# Questions of fit between a minibinder and a Pseudoalteromonas orphan protein

The target is an orphan protein from Pseudoalteromonas, or possibly one domain of it. Its site is mostly helical, formed from stretches near both ends of the chain, and mixes hydrophobic side chains with polar and acidic ones.

Target sequence: MSNEKQIIAEVAKFSDLNAAFKAVEANIVELGEERVSWDGDTSQEAVIKNKRLVEYYNKQRLQLLELEPSLAESSVIN

Starting minibinder, 70 residues: MERLRRRFAEIAERVGEESPRKREFVERGAEVFLEKYGPTYSEDELRRAFANLSEEEIANVLIHFAVMHA

All structures and binding effects here are computed, and none has been checked by experiment. Each trial alters the parent, meaning the best design so far, and its substitutions are carried forward only where stated. Target residues are always marked as such; all others belong to the binder.

## The contact faces of helices 2, 3 and 4

What does F33L/E45Y do to the starting design? By the model, it makes binding less likely. Y45 removes a negative charge beside target E4, hydrogen bonds to that residue's backbone and reaches target I7. The smaller L33, however, loses touch with target I7, which may outweigh those gains.

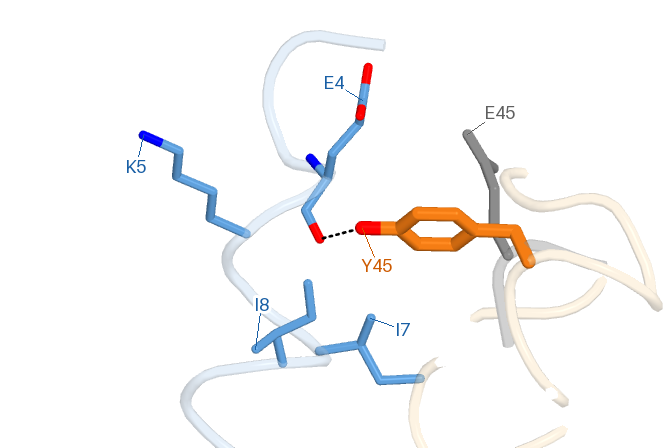
E45Y near target E4, I7 and I8, with the old side chain gray, the new one orange and target residues blue. Throughout, dashed lines are the polar contacts of just the one model drawn; the description keeps to bonds found in a majority of the models.

How does R28K/V61L compare with the parent? It is predicted to be less likely to bind. R28 only grazes target Q63, and K28 has no lasting contact. L61 still meets target V11 and rests against target F14, but lacks valine's backbone hydrogen bond to the latter and its contact with target S15. The longer side chain may shift helix 4.

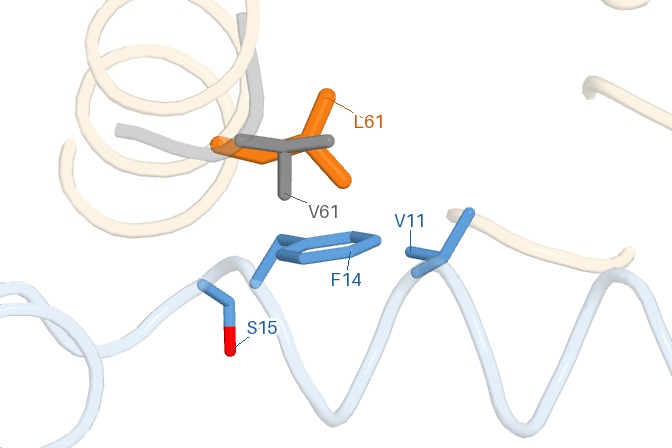
V61L beside target V11, F14 and S15.

What happens when I63V trims away one carbon? Modelled binding becomes less likely. I63 spans target L17 and L67, whereas valine reaches only target L17. Since this substitution comes alone, it suggests that bridging the two stretches of the site is useful.

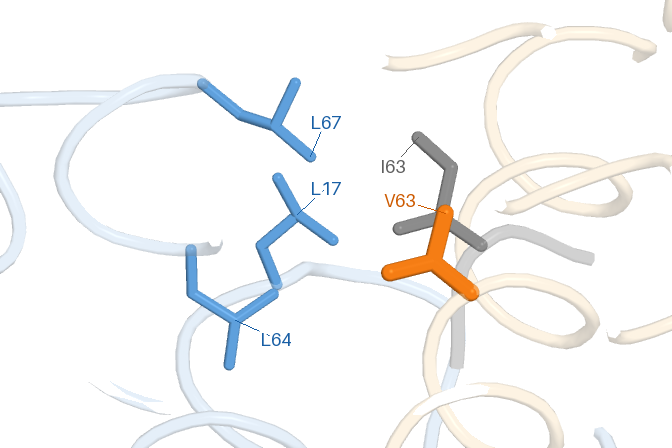
I63V among target L17, L64 and L67.

What comes of K22Q/F50P? The model finds this variant far less likely to bind and cannot place it reliably. In the parent, K22 forms a salt bridge with target E68, and F50 covers target V11. Glutamine removes the charge and proline may disrupt helix 3, but their effects cannot be separated.

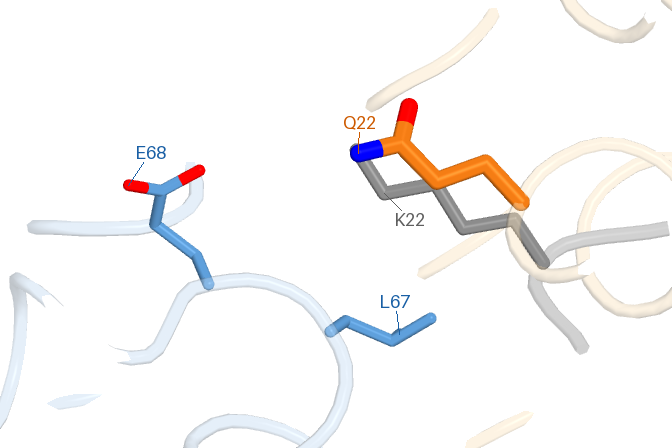
K22Q with target L67 and E68.

And K22P on its own? Binding is far less likely in the prediction. Lysine lies against target L67 and pairs with target E68, while proline merely brushes the leucine. Lacking a backbone amide hydrogen, proline may also distort helix 2.

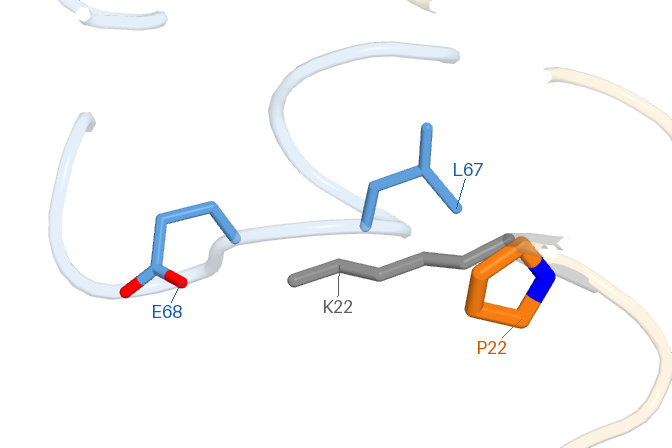
K22P beside target L67 and E68.

Does R21G/F65M change the outlook? The computed chance of binding falls steeply. G21 gives up the salt bridge to target E66 and scarcely reaches target L67, while position 65 switches from target E10 to target F14. The missing charge pair and glycine's flexibility in a helix are plausible causes, though M65 may contribute.

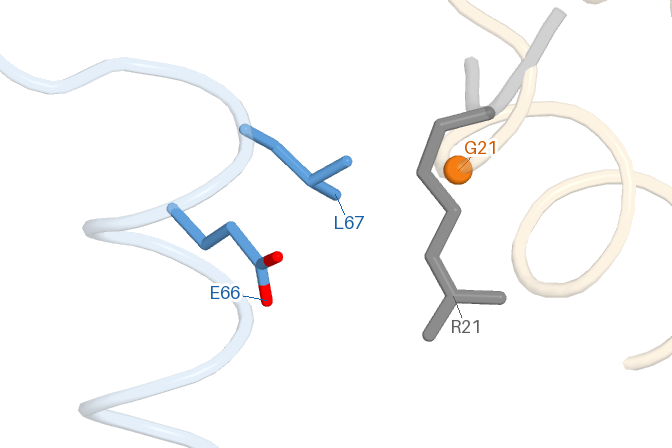
R21G next to target E66 and L67.

## The loops and their neighbouring helices

How does L53E/N60V fare? By the model, it is far less likely to bind. E53 brings a charge against hydrophobic target V11 and loses contact with target S15. V60 touches target S15, D16 and L17 but cannot reproduce asparagine's hydrogen bond to the serine's backbone. Either substitution could be responsible.

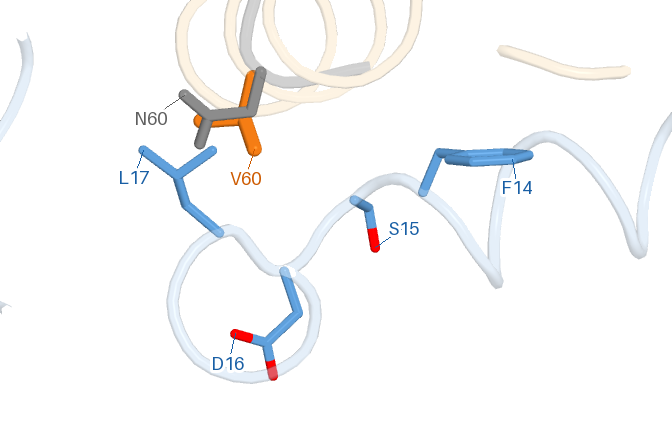
N60V alongside target F14, S15, D16 and L17.

What is the effect of R47M/I58T? The variant is more likely to bind, by the model, and becomes the parent. Neither position holds a steady contact with the target before or after, so the contacts do not explain the gain.

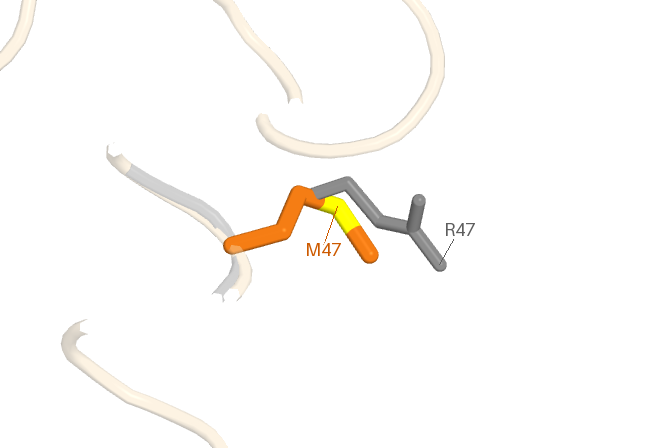
R47M, with no target residue near enough to be drawn.

What follows from Y41F/N60F? The predicted likelihood of binding is about the same, and the parent stays. Hydrogen bonds to the backbones of target N3 and S15 disappear. Yet F41 still lies against target N3 and I7, and F60 keeps target S15 and L17 while reaching target E68. The broad ring at 60 may compensate.

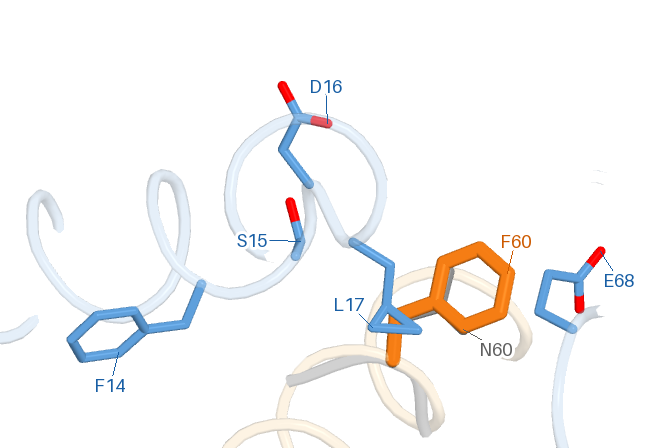
N60F near target S15, L17 and E68.

Where does R21D/Y41K leave the design? Far less likely to bind, according to the model. D21 replaces the positive partner of target E66 with a short, negative side chain. K41 still touches target N3 and I7, without tyrosine's hydrogen bond. That bond also vanishes in the previous trial at no net cost, so the altered charges or the missing ring seem likelier causes.

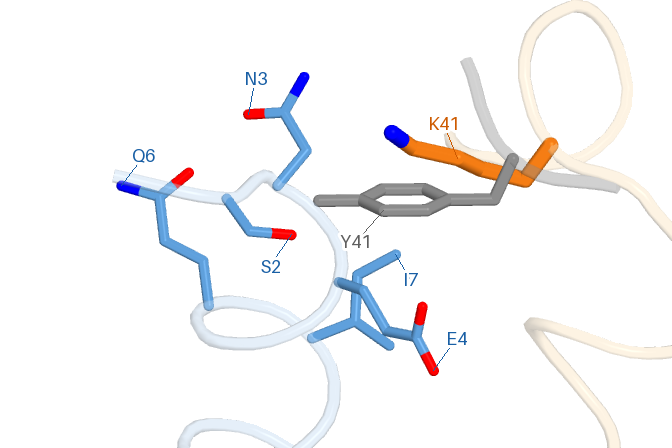
Y41K near target N3, E4, Q6 and I7.

Does E18L, in helix 1, make a difference? The model rates it about as likely to bind, and it is not kept. Neither side chain engages the target consistently. I63 loses contact with target L67 here, so that contact alone may not explain the I63V result.

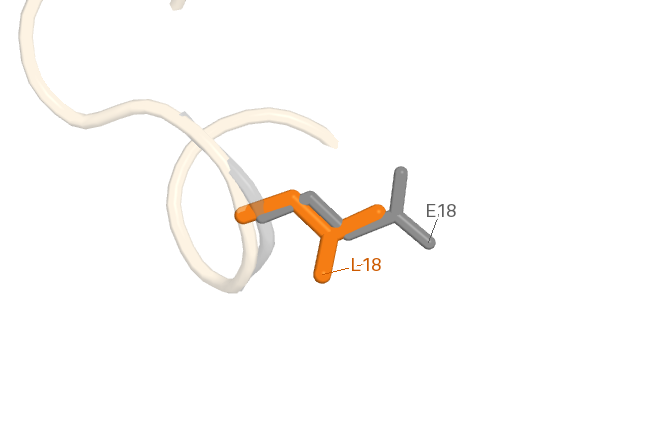
E18L, with no target residue within drawing distance.

What about N60L by itself? Predicted binding is far less likely. Leucine retains target L17 but loses both the hydrogen bond and the contact with target S15, and L53 slips off target V11 and S15. Because the F60 variant manages without the hydrogen bond, the wider loss of fit around the serine is the more plausible explanation.

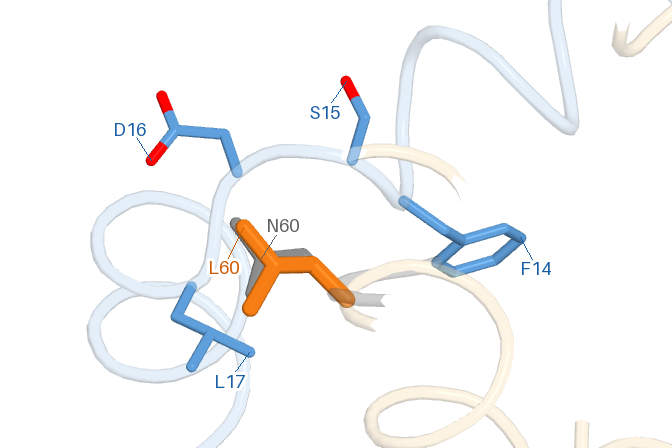
N60L beside target F14, S15, D16 and L17.

## Helix 4 and the surrounding contacts

How does the design respond to A59V? It becomes more likely to bind in the model, so V59 joins M47 and T58 in the parent. Position 59 makes no stable target contact either way. Elsewhere, F33 gains target V11, and V61 and F65 settle against target F14, although V61 loses its backbone hydrogen bond. An indirect effect is plausible, but similar shifts appear in variants that do not improve.

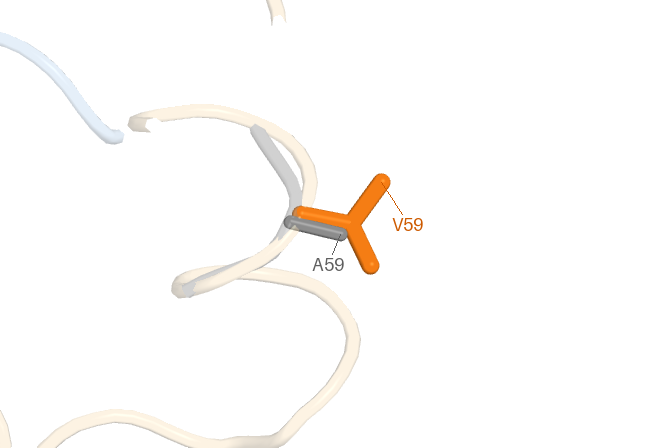
A59V, with no target residue close enough to show.

What does F25K/V67I bring? The computed chance of binding hardly moves, and the parent is retained. K25 loses target Q63 but keeps target L67, perhaps through its hydrocarbon stem. I67 preserves valine's contacts with target Q60, Q63 and L64, without its backbone hydrogen bond to target Q60.

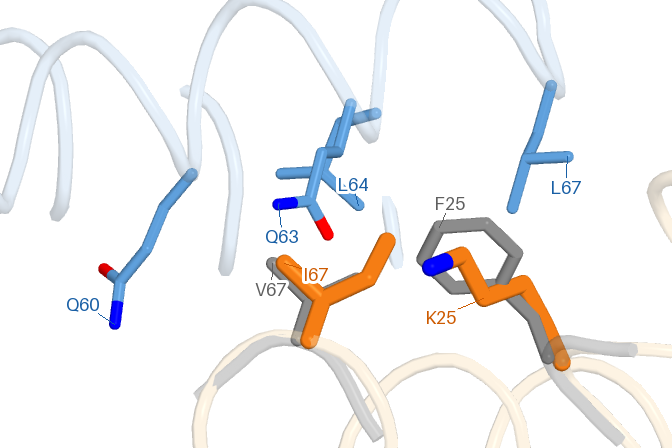
V67I and F25K with target Q60, Q63, L64 and L67.

How does F33L/F65P turn out? The model makes it far less likely to bind. The parent's F33 covers target I7 and V11, and its F65 meets target F14; neither replacement maintains any contact. Proline may also bend helix 4. Both trials containing F33L do worse, but neither isolates it.

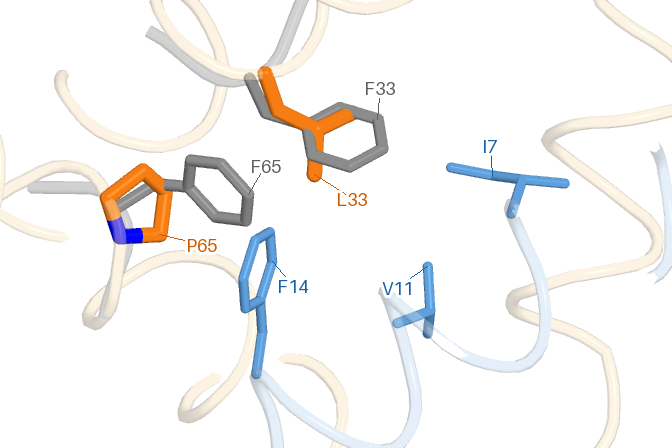
F33L and F65P with target I7, V11 and F14.

What happens with R21Q/R48Q? Binding is expected to be far less likely. Q21 hydrogen bonds to target E66 and the backbone of target Q63, and Q48 touches target E4. However, the arginines' salt bridges to target E66 and E4 are gone, as is the one from K22 to target E68. Neutral polar contacts seem a poor exchange for charge pairing at these acidic positions.

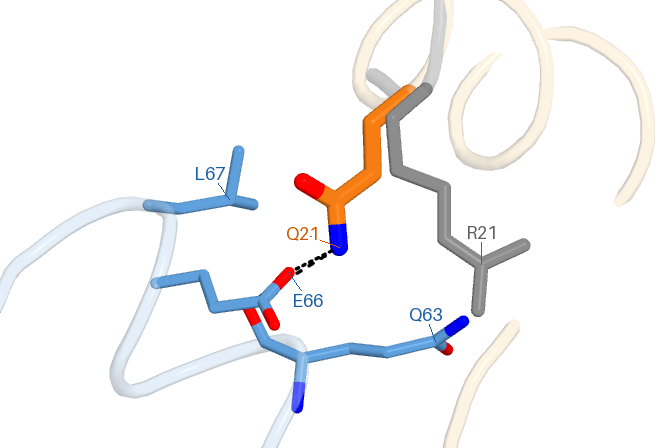
R21Q near target Q63, E66 and L67, with the old binder laid onto the new pose.

And E57R/M68F? This variant is more likely to bind, by the model, and both substitutions pass into the parent. E57 simply touches target S15, whereas R57 also hydrogen bonds to its side chain and backbone. F68 keeps target Q60 and trades target V24 for target A20 and L64, a nonpolar surface suited to a ring. The gain could come from either or both.

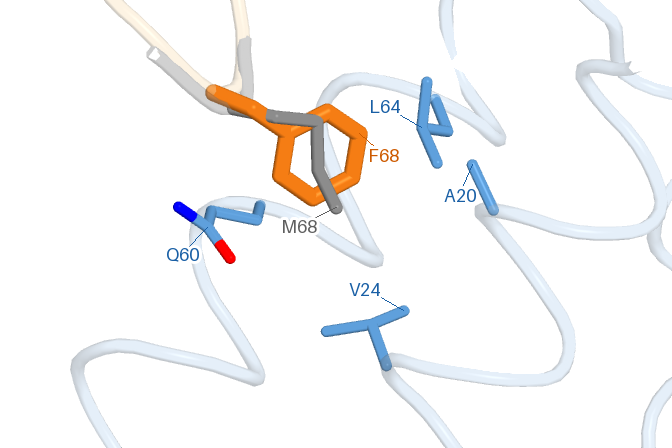
M68F among target A20, V24, Q60 and L64.

What results from Y37D/F50K? Modelled binding is far less likely, with no dependable bound arrangement. The parent's Y37 rests on target I7 and hydrogen bonds to target E10, while F50 covers target V11. In that geometry, aspartate would face another acid and lysine a hydrophobic patch, both probably unfavorable.

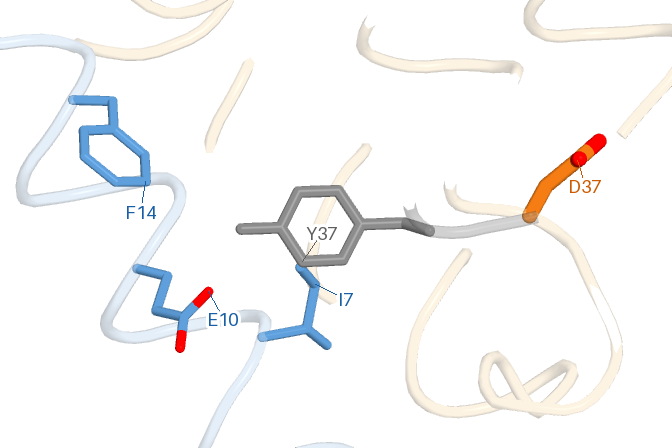
Y37D near target I7, E10 and F14, with the variant laid onto the parent's pose.

How does R57S/H64V compare? It is far less likely to bind, the model predicts. The short S57 only skims target S15, forfeiting arginine's hydrogen bonds. V64 keeps target F14 and adds target A20, but I63 loses target L17 and F68 loses target L64. Both the missing bonds and a shifted helix 4 may matter.

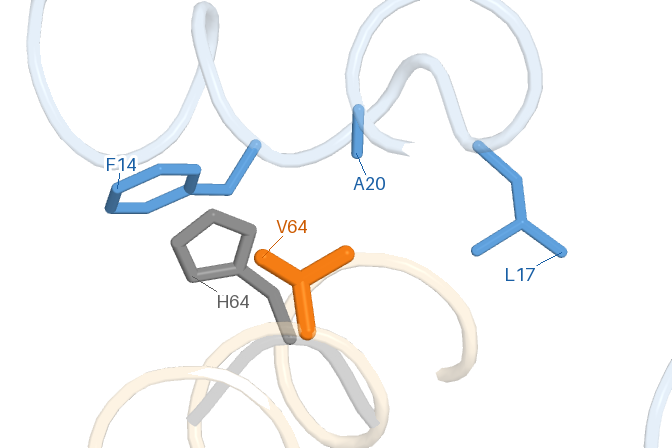
H64V beside target F14, L17 and A20.

## The interface as a whole

The best design overall carries R47M/E57R/I58T/A59V/M68F. By the model, it is far more likely to bind than the starting design, and its interface is predicted with confidence.

Final sequence: MERLRRRFAEIAERVGEESPRKREFVERGAEVFLEKYGPTYSEDELMRAFANLSEERTVNVLIHFAVFHA

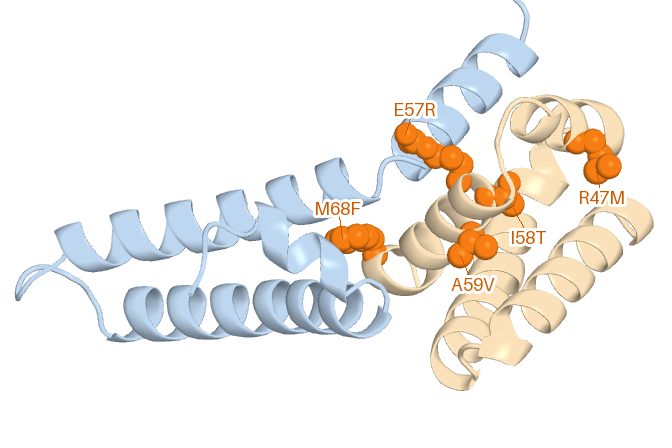
The final complex, with the target pale blue, the binder pale orange and side chains that differ from the start as orange spheres.

What does this target want from a binder? The predictions favor hydrophobic cover for target I7, V11 and F14, supplied by the rings of F33, Y37, Y41, F50 and F65 together with L46, A49, L53 and V61. They prefer isoleucine to valine at 63, between target L17 and L67. Around this core they favor positive side chains at 21, 22 and 48, facing target E66, E68 and E4 respectively. Hydrogen bond donors at 57 and 60 appear to suit target S15, though R57 is introduced only together with the aromatic F68, and phenylalanine at 60 is tolerated alongside F41. Positions without direct contacts count too, as R47M/I58T and A59V suggest.

The predictions disfavor variants that put proline or glycine in the contacting helices, strip the positive charges, add charge against target I7 or V11, shrink the rings at 33 and 65, or place leucine or valine at 60.